# Editing a minibinder against ribosomal protein uL4m

The surface covered by the starting binder lay mainly along the N-terminal helix of the target, large ribosomal subunit protein uL4m from Saccharomycetales. The binder, 94 residues in three helices, met this partly hydrophobic stretch with its first and third helices.

Target sequence: MTIKRNLVKTLQSIRYQATTATAHAESTLNPLPNAAIPPKYALVTVRSFPSLEPLTFVPVPTSTVAAPLRRDILWRAVVYENDNRRVGASNPPGRSENGFSRRKLMPQKGSGRARVGDANSPTRHNGGRALARTAPNDYTTELPSKVYSMAFNNALSHQYKSGKLFVIGGEKVDLISPTPELDLNRLDLVNTNTVEGKEIFEGEVIFRKFLEEFQLKGKRLLFITDKTREGLIKSSDPYKQKVDVIQKELVEVNDILRAQAVFIELEALEYLAMAHQKEILHSVSN

Starting binder sequence: HVEELLIELIENLQMIEWFMDILIEIIEEEPDTTETLEEILEILEIAIETVETATEIAIELIEEAGIATETLEILRNIEIQLREVYETVEEELQ

Predicted complex (target, then binder):
């Protein structure tokens, strides 16, 4: 047996020990035998927007919405995001970085500057040991992504457990809304009416009323969308210092952590759950 | 309070299970490149920190309610084994 096989055996032993300890702790909390399958899914309420009327429930893996809070993992992800922002413009696209837009390509101040100059020194500020090994030519995206996935799930789980994660979606026929002409199964505002041959877009009024109804004025909000939602972007523009509208491919752990409420489209949540469920191998078991 | 600690302990133990599943998958499925070994070390560091956190919770549960003694013993053994794995992988990286 190679060293590789010995490592796997040791890790399997640790895995079994952790499962045993989990069972002991669960039996103390709930004295009934733990013969049932542990909960693998949480039911998430799916709502319409902007009324937030509940429409249905969908199962979401507990690894996505019920992970324990680990500030050390979250800190590492935030540091990674900050360092990548300083250097990211010079990184070759090793993964389909389609779009690069919105996503802090405009570093800190939204001026689109950071990709200059500093691209060649990810290890500069300490130059230390293993950190000095920077591997830009290997597209470090592979190594950070696995740790990053853990952090991403931790951030989402924190917001879910705090009651700050709102999922938007559902079938249109399932909408039960006091304003059915306004409500959508996506994070957008498409109230374009034609009055006397002229289109009128009232999205800013609708968004302001949304903030007022749910007492969200002045709070930092995050909207994670599946696609570009121009109506929402335009309607939230007066509040852009506190309201972030970010597509599923571009959202970062830092965006999730700093938000006081997170609104996410169901399709975006499914995308993120699959992307951070640890490679495609896990998604095959749905 | 004791219930909250138990829930937190269970969550950290489940994270340890998850880290082991990921590490096994990486070791079995990915090539033994320098990048892969460095990723394994990074995950092991986080797993060890998770065990340390769970250990602190178990100690608090023992002090407050006299429970979790067996869990503490398991966690200490897990930490020893994780550190041995870490050293083994670190040597392979050299």
């Amino acid at each position: 047996m190679t060293i590789k096989r010995n490592l796997v055996k040791t890790l399997q032993s640790i895995r079994y020990q952790a499962t045993t300890a989990t069972a002991h702790a669960e039996s103390t909390l709930n004295p009934l035998p733990n013969a049932a399958i542990p909960p693998k899914y949480a039911l998430v309420t799916v709502r319409s927007f902007p009324s937030l009327e509940p429409l249905t429930f969908v199962p979401v893996p507990t690894s996505t919405v019920a992970a324990p809070l680990r500030r050390d993992i979250l800190w590492r992800a935030v540091v990674y995001e900050n360092d990548n922002r300083r250097v990211g413009a010079s990184n070759p696209p090793g993964r389909s970085e389609n779009g690069f837009s919105r996503r802090k390509l405009m570093p800190q101040k939204g001026s689109g500057r950071a990709r200059v100059g500093d691209a060649n020194s990810p290890t500069r500020h300490n130059g230390g040991r293993a950190l000095a090994r920077t591997a830009p030519n290997d597209y470090t995206t592979e190594l950070p992504s696995k740790v990053y996935s853990m952090a991403f799930n931790n951030a989402l789980s924190h917001q879910y457990k705090s009651g700050k994660l709102f999922v938007i979606g559902g079938e249109k026929v399932d909408l039960i809304s006091p304003t059915p002409e306004l409500d959508l199964n996506r994070l957008d505002l498409v109230n374009t009416n034609t009055v006397e041959g002229k289109e009128i877009f009232e999205g800013e009024v609708i968004f302001r009323k949304f903030l007022e109804e749910f007492q969200l004025k002045g709070k930092r909000l995050l909207f994670i969308t599946d696609k570009t939602r121009e109506g929402l972007i335009k309607s939230s523009d007066p509040y852009k210092q506190k309201v972030d509208v970010i597509q599923k491919e571009l959202v970062e752990v830092n965006d999730i952590l700093r938000a006081q409420a997170v609104f996410i489209e169901l399709e975006a949540l499914e995308y993120l759950a699959m992307a951070h469920q640890k490679e495609i191998l896990h998604s095959v078991s749905n | 309070h004791v219930e909250e600690l138990l829930i937190e302990l269970i969550e950290n133990l489940q994270m340890i299970e998850w880290f082991m599943d990921i590490l096994i998958e990486i070791i079995e499925e990915e090539p033994d490149t320098t990048e892969t070994l460095e990723e394994i070390l990074e995950i092991l560091e986080i797993a060890i920190e998770t065990v340390e956190t769970a250990t602190e919770i178990a100690i608090e549960l023992i002090e407050e309610a006299g429970i979790a003694t067996e869990t503490l013993e398991i966690l200490r053994n897990i930490e020893i084994q994780l550190r041995e794995v870490y050293e083994t992988v670190e040597e392979e990286l050299q």

All structures and effects came from comparing computed models, and none was measured. Each step edited the binder and was judged against the incumbent, the best design up to that point.

## Step 1: L6E, L13P, E38A

The L6E/L13P/E38A mutant looked like a large step backward in the prediction and was dropped. In binder helix 1, Leu6 had rested against target Thr28 and Leu29, and Leu13 against Ala21 and Thr22; Glu38 had no stable partner. No reliable binding pose emerged. A charge at a hydrophobic contact and a helix-breaking proline were both plausible causes.

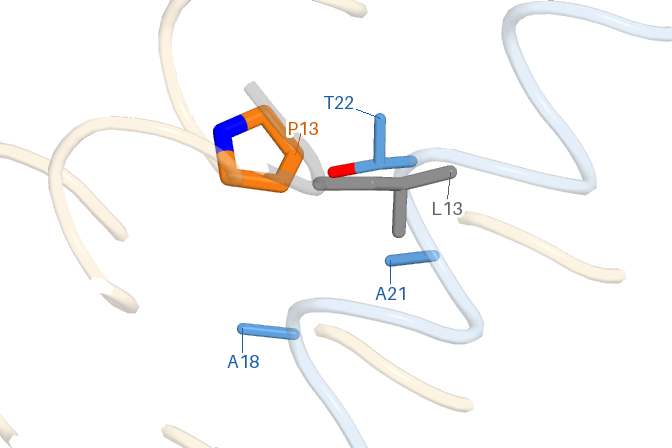
L13P near target Ala18, Ala21 and Thr22, with the old side chain gray, the new one orange and target residues blue. These views use one predicted model apiece and draw its polar contacts as dashes; the discussion ignores those that don't recur across predictions.

## Step 2: E3R, E42D, A68M

With E3R, E42D and A68M, the target was predicted to be held more tightly, and all three were kept. The binder shifted, and its loop residue Met68 reached target His24, Ala25 and Thr28, where alanine had made no lasting contact. Binder Arg3 retained the contact with target Leu29, while Asp42 lost a marginal one with Leu143. The added hydrophobic packing may have helped, but was not tested alone.

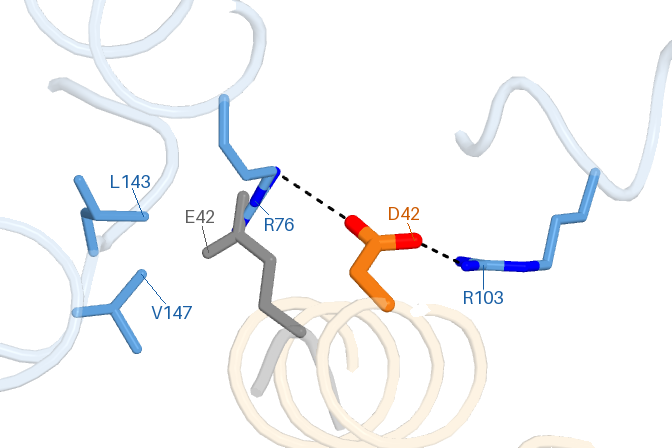
E42D with target Arg76, Arg103, Leu143 and Val147.

## Step 3: L41D, M68Y, Q81M

Modelled binding after L41D, M68Y and Q81M was weaker, and the incumbent stayed. The pose moved, and binder Tyr68 made none of methionine's contacts. In helix 3, Met81 lay against target Thr10 and Ile14 but lacked glutamine's hydrogen bond to Gln17. Either loss could have mattered; binder position 41 had no consistent partner before or after.

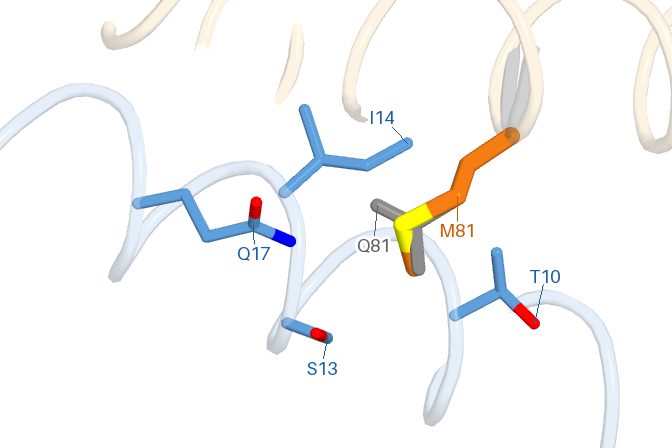
Q81M near target Thr10, Ile14 and Gln17, with the old binder superposed on the new pose.

## Step 4: I27D

Predicted binding after I27D was greatly reduced, and the edit was discarded. At the end of binder helix 1, Ile27 had nestled against target Lys4, Leu7 and Val8, with a backbone hydrogen bond to Lys4. Aspartate left the model without a dependable pose, probably because a short, charged side chain suited this hydrophobic patch poorly.

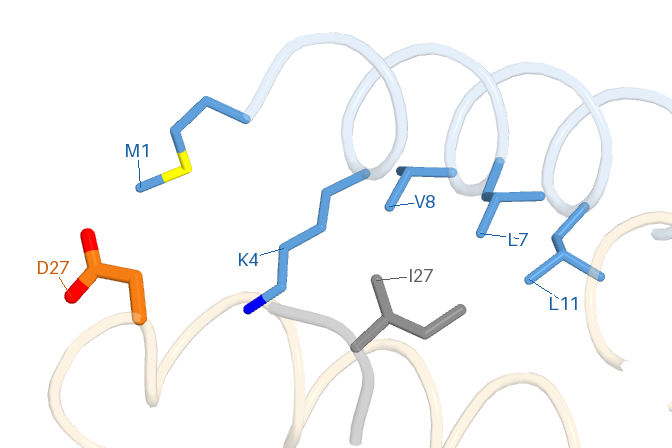
I27D near target Lys4, Leu7 and Val8, with the variant superposed on the earlier pose.

## Step 5: E8L, W18F, N77R

With E8L, W18F and N77R, computed affinity increased, giving a new incumbent. The binder repositioned: its Trp18 had touched target Lys146 and Met150, whereas Phe18 sat among Arg71, Leu74, Trp75 and Leu257, a largely hydrophobic site suited to an aromatic ring. Binder Leu8 gained a contact with target Lys161, which also formed a salt bridge with binder Glu11. Binder Arg77 only grazed target Gln17, to which asparagine had hydrogen-bonded. The gain could not be assigned to one edit.

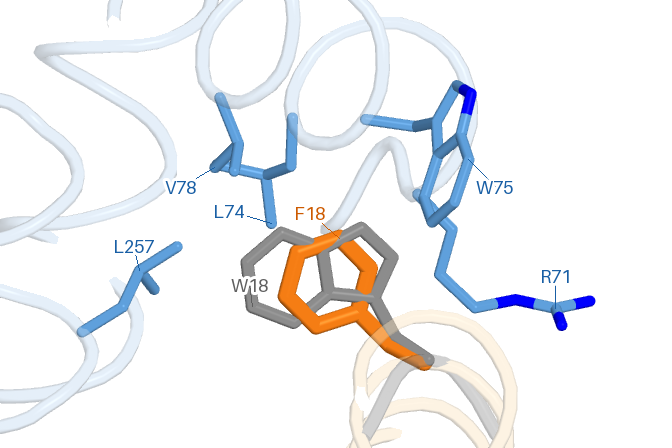
W18F among target Arg71, Leu74, Trp75 and Leu257, with the old binder superposed on the new pose.

## Step 6: R3E, R77S, T88I

The R3E/R77S/T88I mutant looked like a setback in the model and was not retained. Binder Glu3 still touched target Leu29 but lost arginine's hydrogen bond to the Asn30 backbone. Binder Ser77 hydrogen-bonded to target Gln17, and Ile88 met Leu7 as threonine had. The pose shifted, and the loss of binder Leu8 and Glu11 contacts with target Lys161 possibly contributed.

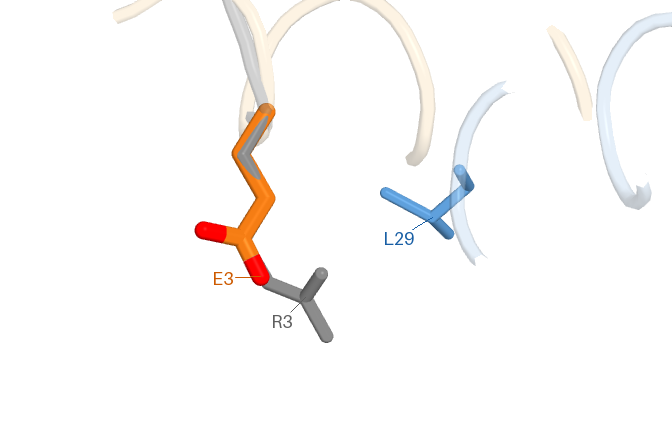
R3E beside target Leu29, with the old binder superposed on the new pose.

## Step 7: E49D

With E49D, a tighter hold on the target was expected, and the edit was adopted. In binder helix 2, Asp49 kept glutamate's packing and hydrogen bond with target Gln260 and added a salt bridge to Lys164, which also hydrogen-bonded to binder Thr53. The shorter side chain apparently placed its charge better, outweighing losses elsewhere that included salt bridges to target Arg86 and Lys242.

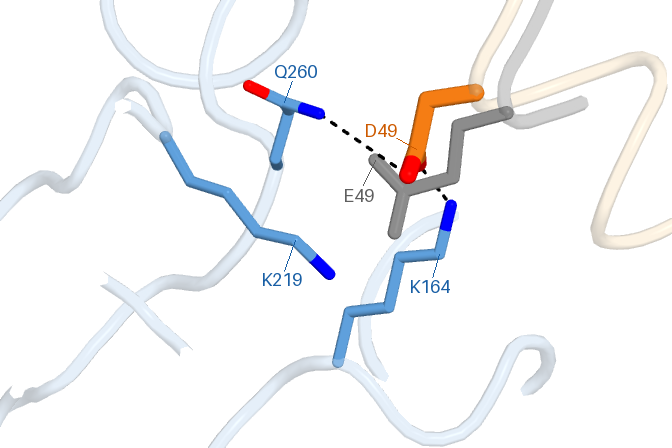
E49D with target Lys164, Lys219 and Gln260.

## Step 8: Q14E, E17S, D42E

Binding after Q14E, E17S and D42E was predicted to be weaker, so the incumbent stood. Binder Gln14 had leaned on target Arg71; Glu14 made a backbone hydrogen bond to it but approached the like-charged Glu26. Binder Ser17 only brushed the target, giving up salt bridges to Arg15 and Arg71 and hydrogen bonds to Thr19 and Thr22. Binder Glu42 added a salt bridge to target Arg258 alongside that to Arg220. Repulsion and the smaller residue 17 may have outweighed this.

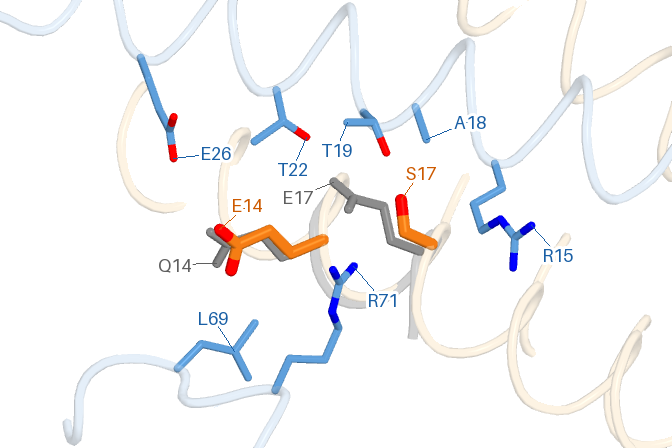
E17S and Q14E near target Arg15, Thr19, Thr22, Glu26 and Arg71.

## Step 9: I27Y

Computed binding after I27Y was sharply reduced, and isoleucine was retained. Binder Tyr27 kept the same contacts with target Lys4, Leu7 and Val8, so these did not explain the decline. Elsewhere, binder Glu11 lost its hydrogen bond to the target Leu69 backbone, and binder Asp21 left target Trp75. The bulky ring may have subtly disturbed the fit.

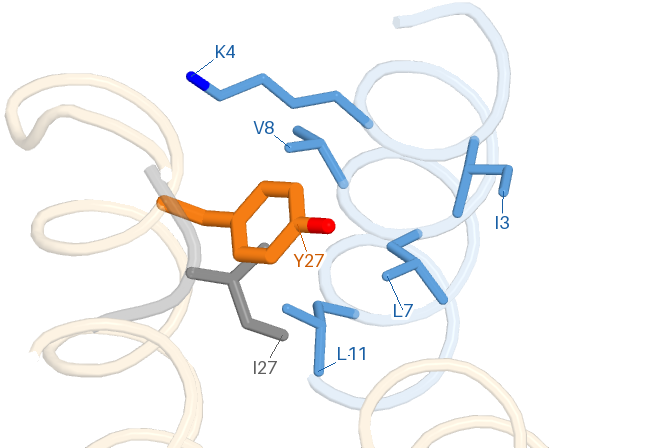
I27Y near target Lys4, Leu7, Val8 and Leu11.

## Step 10: R3E, D32T, L82I

With R3E, D32T and L82I, predicted affinity fell steeply, and the set was rejected. Binder Glu3 lost arginine's contacts with target Asn30 and Leu32. In the binder's first loop, Thr32 replaced a salt bridge to target Lys4 with a hydrogen bond, while Ile82 preserved the contact with target Ile14. The pose moved, perhaps because both ends of helix 1 were less well anchored.

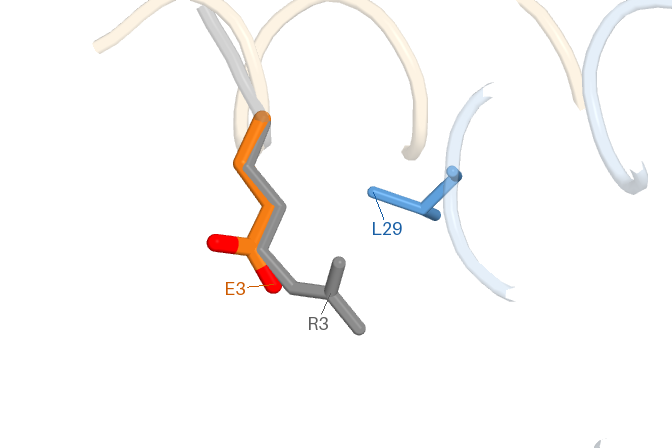
R3E next to target Leu29, with the old binder superposed on the new pose.

## Step 11: I59E

The I59E mutant looked essentially neutral in the prediction and was not carried forward. Neither side chain at this position in binder helix 2 engaged the target steadily, which probably explained the tolerance for a charge.

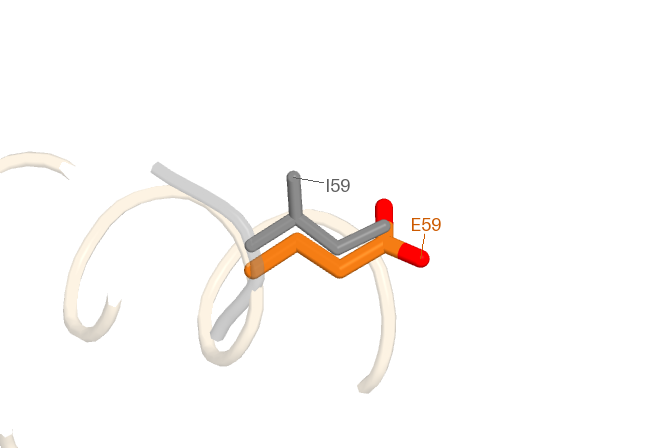
I59E, with no target residue close enough to be drawn.

## Step 12: N12H, D42E, I67H

With N12H, D42E and I67H, the target was predicted to be held much more weakly, and none was kept. Binder His12 lost faint contacts with target His158 and Ser162, while His67, like isoleucine, skimmed Thr28. In the shifted pose, binder Glu42 lacked the salt bridge to target Arg220. Glutamate had made that bridge in step 8, so its length alone seemed an unlikely cause.

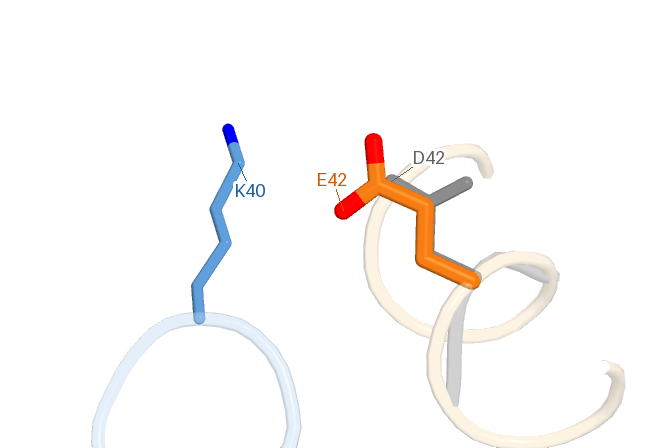
D42E with target Lys40, the old binder being superposed on the new pose.

## Step 13: E45D, D49E, Q81L

Modelled binding after E45D, D49E and Q81L was far weaker, leaving the incumbent in place. Binder Asp45 kept the salt bridge to target Lys242. Binder Glu49 still paired with target Lys164 but lost the hydrogen bond to Gln260, reversing a favorable edit. Binder Leu81 touched target Thr10 and Ile14 but, like methionine earlier, could not hydrogen-bond to Gln17. These polar losses probably contributed.

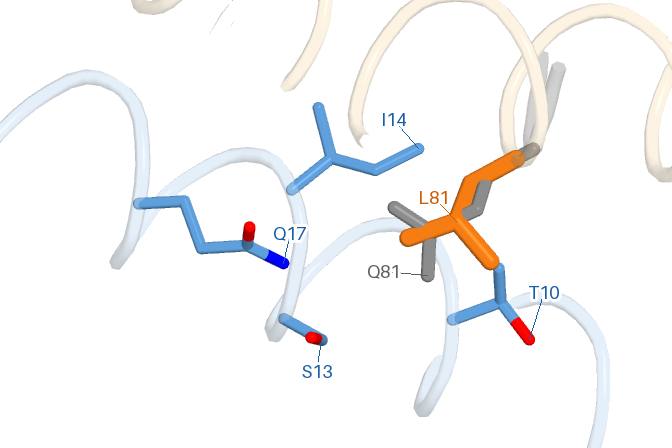
Q81L near target Thr10, Ser13, Ile14 and Gln17.

## Step 14: E17L, I67M, R77M

Predicted binding after E17L, I67M and R77M was about unchanged, and the incumbent remained. Binder Leu17 gave up glutamate's salt bridges and hydrogen bonds but packed against target Arg15, Ala18, Thr19 and Arg71. Binder Met67 settled onto target Thr28, while Met77 lost a hydrogen bond to Gln17. Comparison with Ser17 suggested that filling the space mattered more than charge, although the accompanying edits could have compensated.

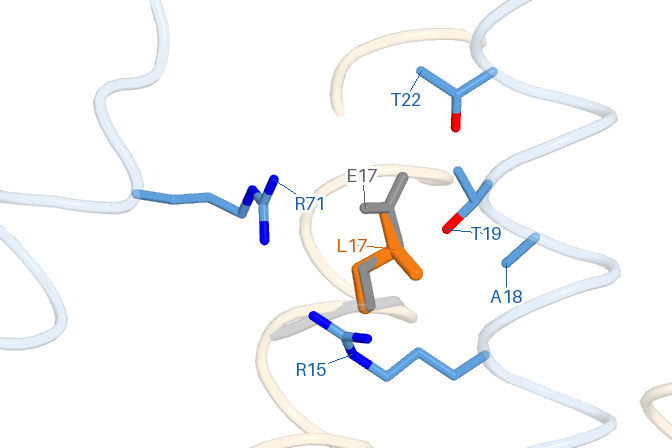
E17L among target Arg15, Ala18, Thr19, Thr22 and Arg71.

## Step 15: M20D, I22V, D49Y

With M20D, I22V and D49Y, expected affinity dropped markedly, and the edits were discarded. Binder Asp20 kept methionine's partners, target Ile14 and Arg15, and hydrogen-bonded to the Arg15 backbone, but put a charge beside a hydrophobic residue. The smaller binder Val22 lost target Trp75. In the altered pose, binder Tyr49 left target Lys164 and Gln260 for Arg70 and Asp72. Any of these changes might have been responsible.

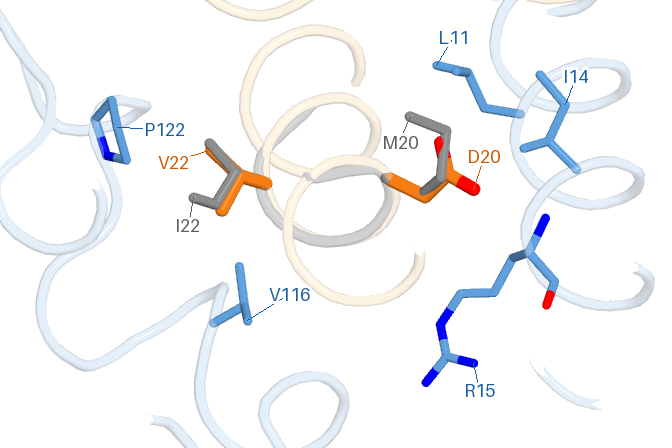
M20D and I22V with target Leu11, Ile14 and Arg15, the old binder being superposed on the new pose.

## Final design and target preferences

The best design came from step 7 and carried E3R, E8L, W18F, E42D, E49D, A68M and N77R. It was predicted to bind far better than the starting design, with a confidently modelled interface.

Final binder sequence: HVRELLILLIENLQMIEFFMDILIEIIEEEPDTTETLEEILDILEIAIDTVETATEIAIELIEEAGIMTETLEILRRIEIQLREVYETVEEELQ

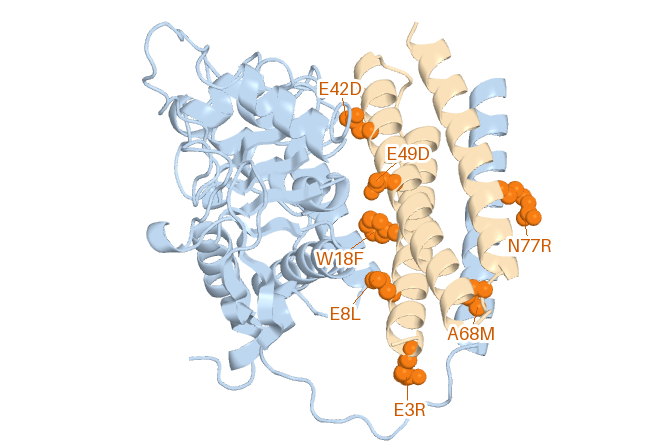
The final complex, with the target pale blue, the binder pale orange and side chains differing from the start as orange spheres.

The predictions favored hydrophobic side chains along the target's N-terminal helix, including binder Leu6, Leu13 and Ile27. Single edits gave the clearest evidence: isoleucine over aspartate or tyrosine at binder position 27, and aspartate over glutamate at 49, facing target Lys164 and Gln260.

Combined edits more tentatively supported binder Phe18 against target Leu74 and Trp75, Met68 against His24, Ala25 and Thr28, Arg3 near Asn30, and Gln81 hydrogen-bonded to Gln17. Binder position 17 appeared to need a side chain large enough to pack, and acidic binder residues 32, 42 and 45 complemented target Lys4, Arg220 and Lys242. The models argued against proline within helix 1, charges at hydrophobic contacts, an acid near target Glu26, and trading binder Gln81 for a nonpolar residue.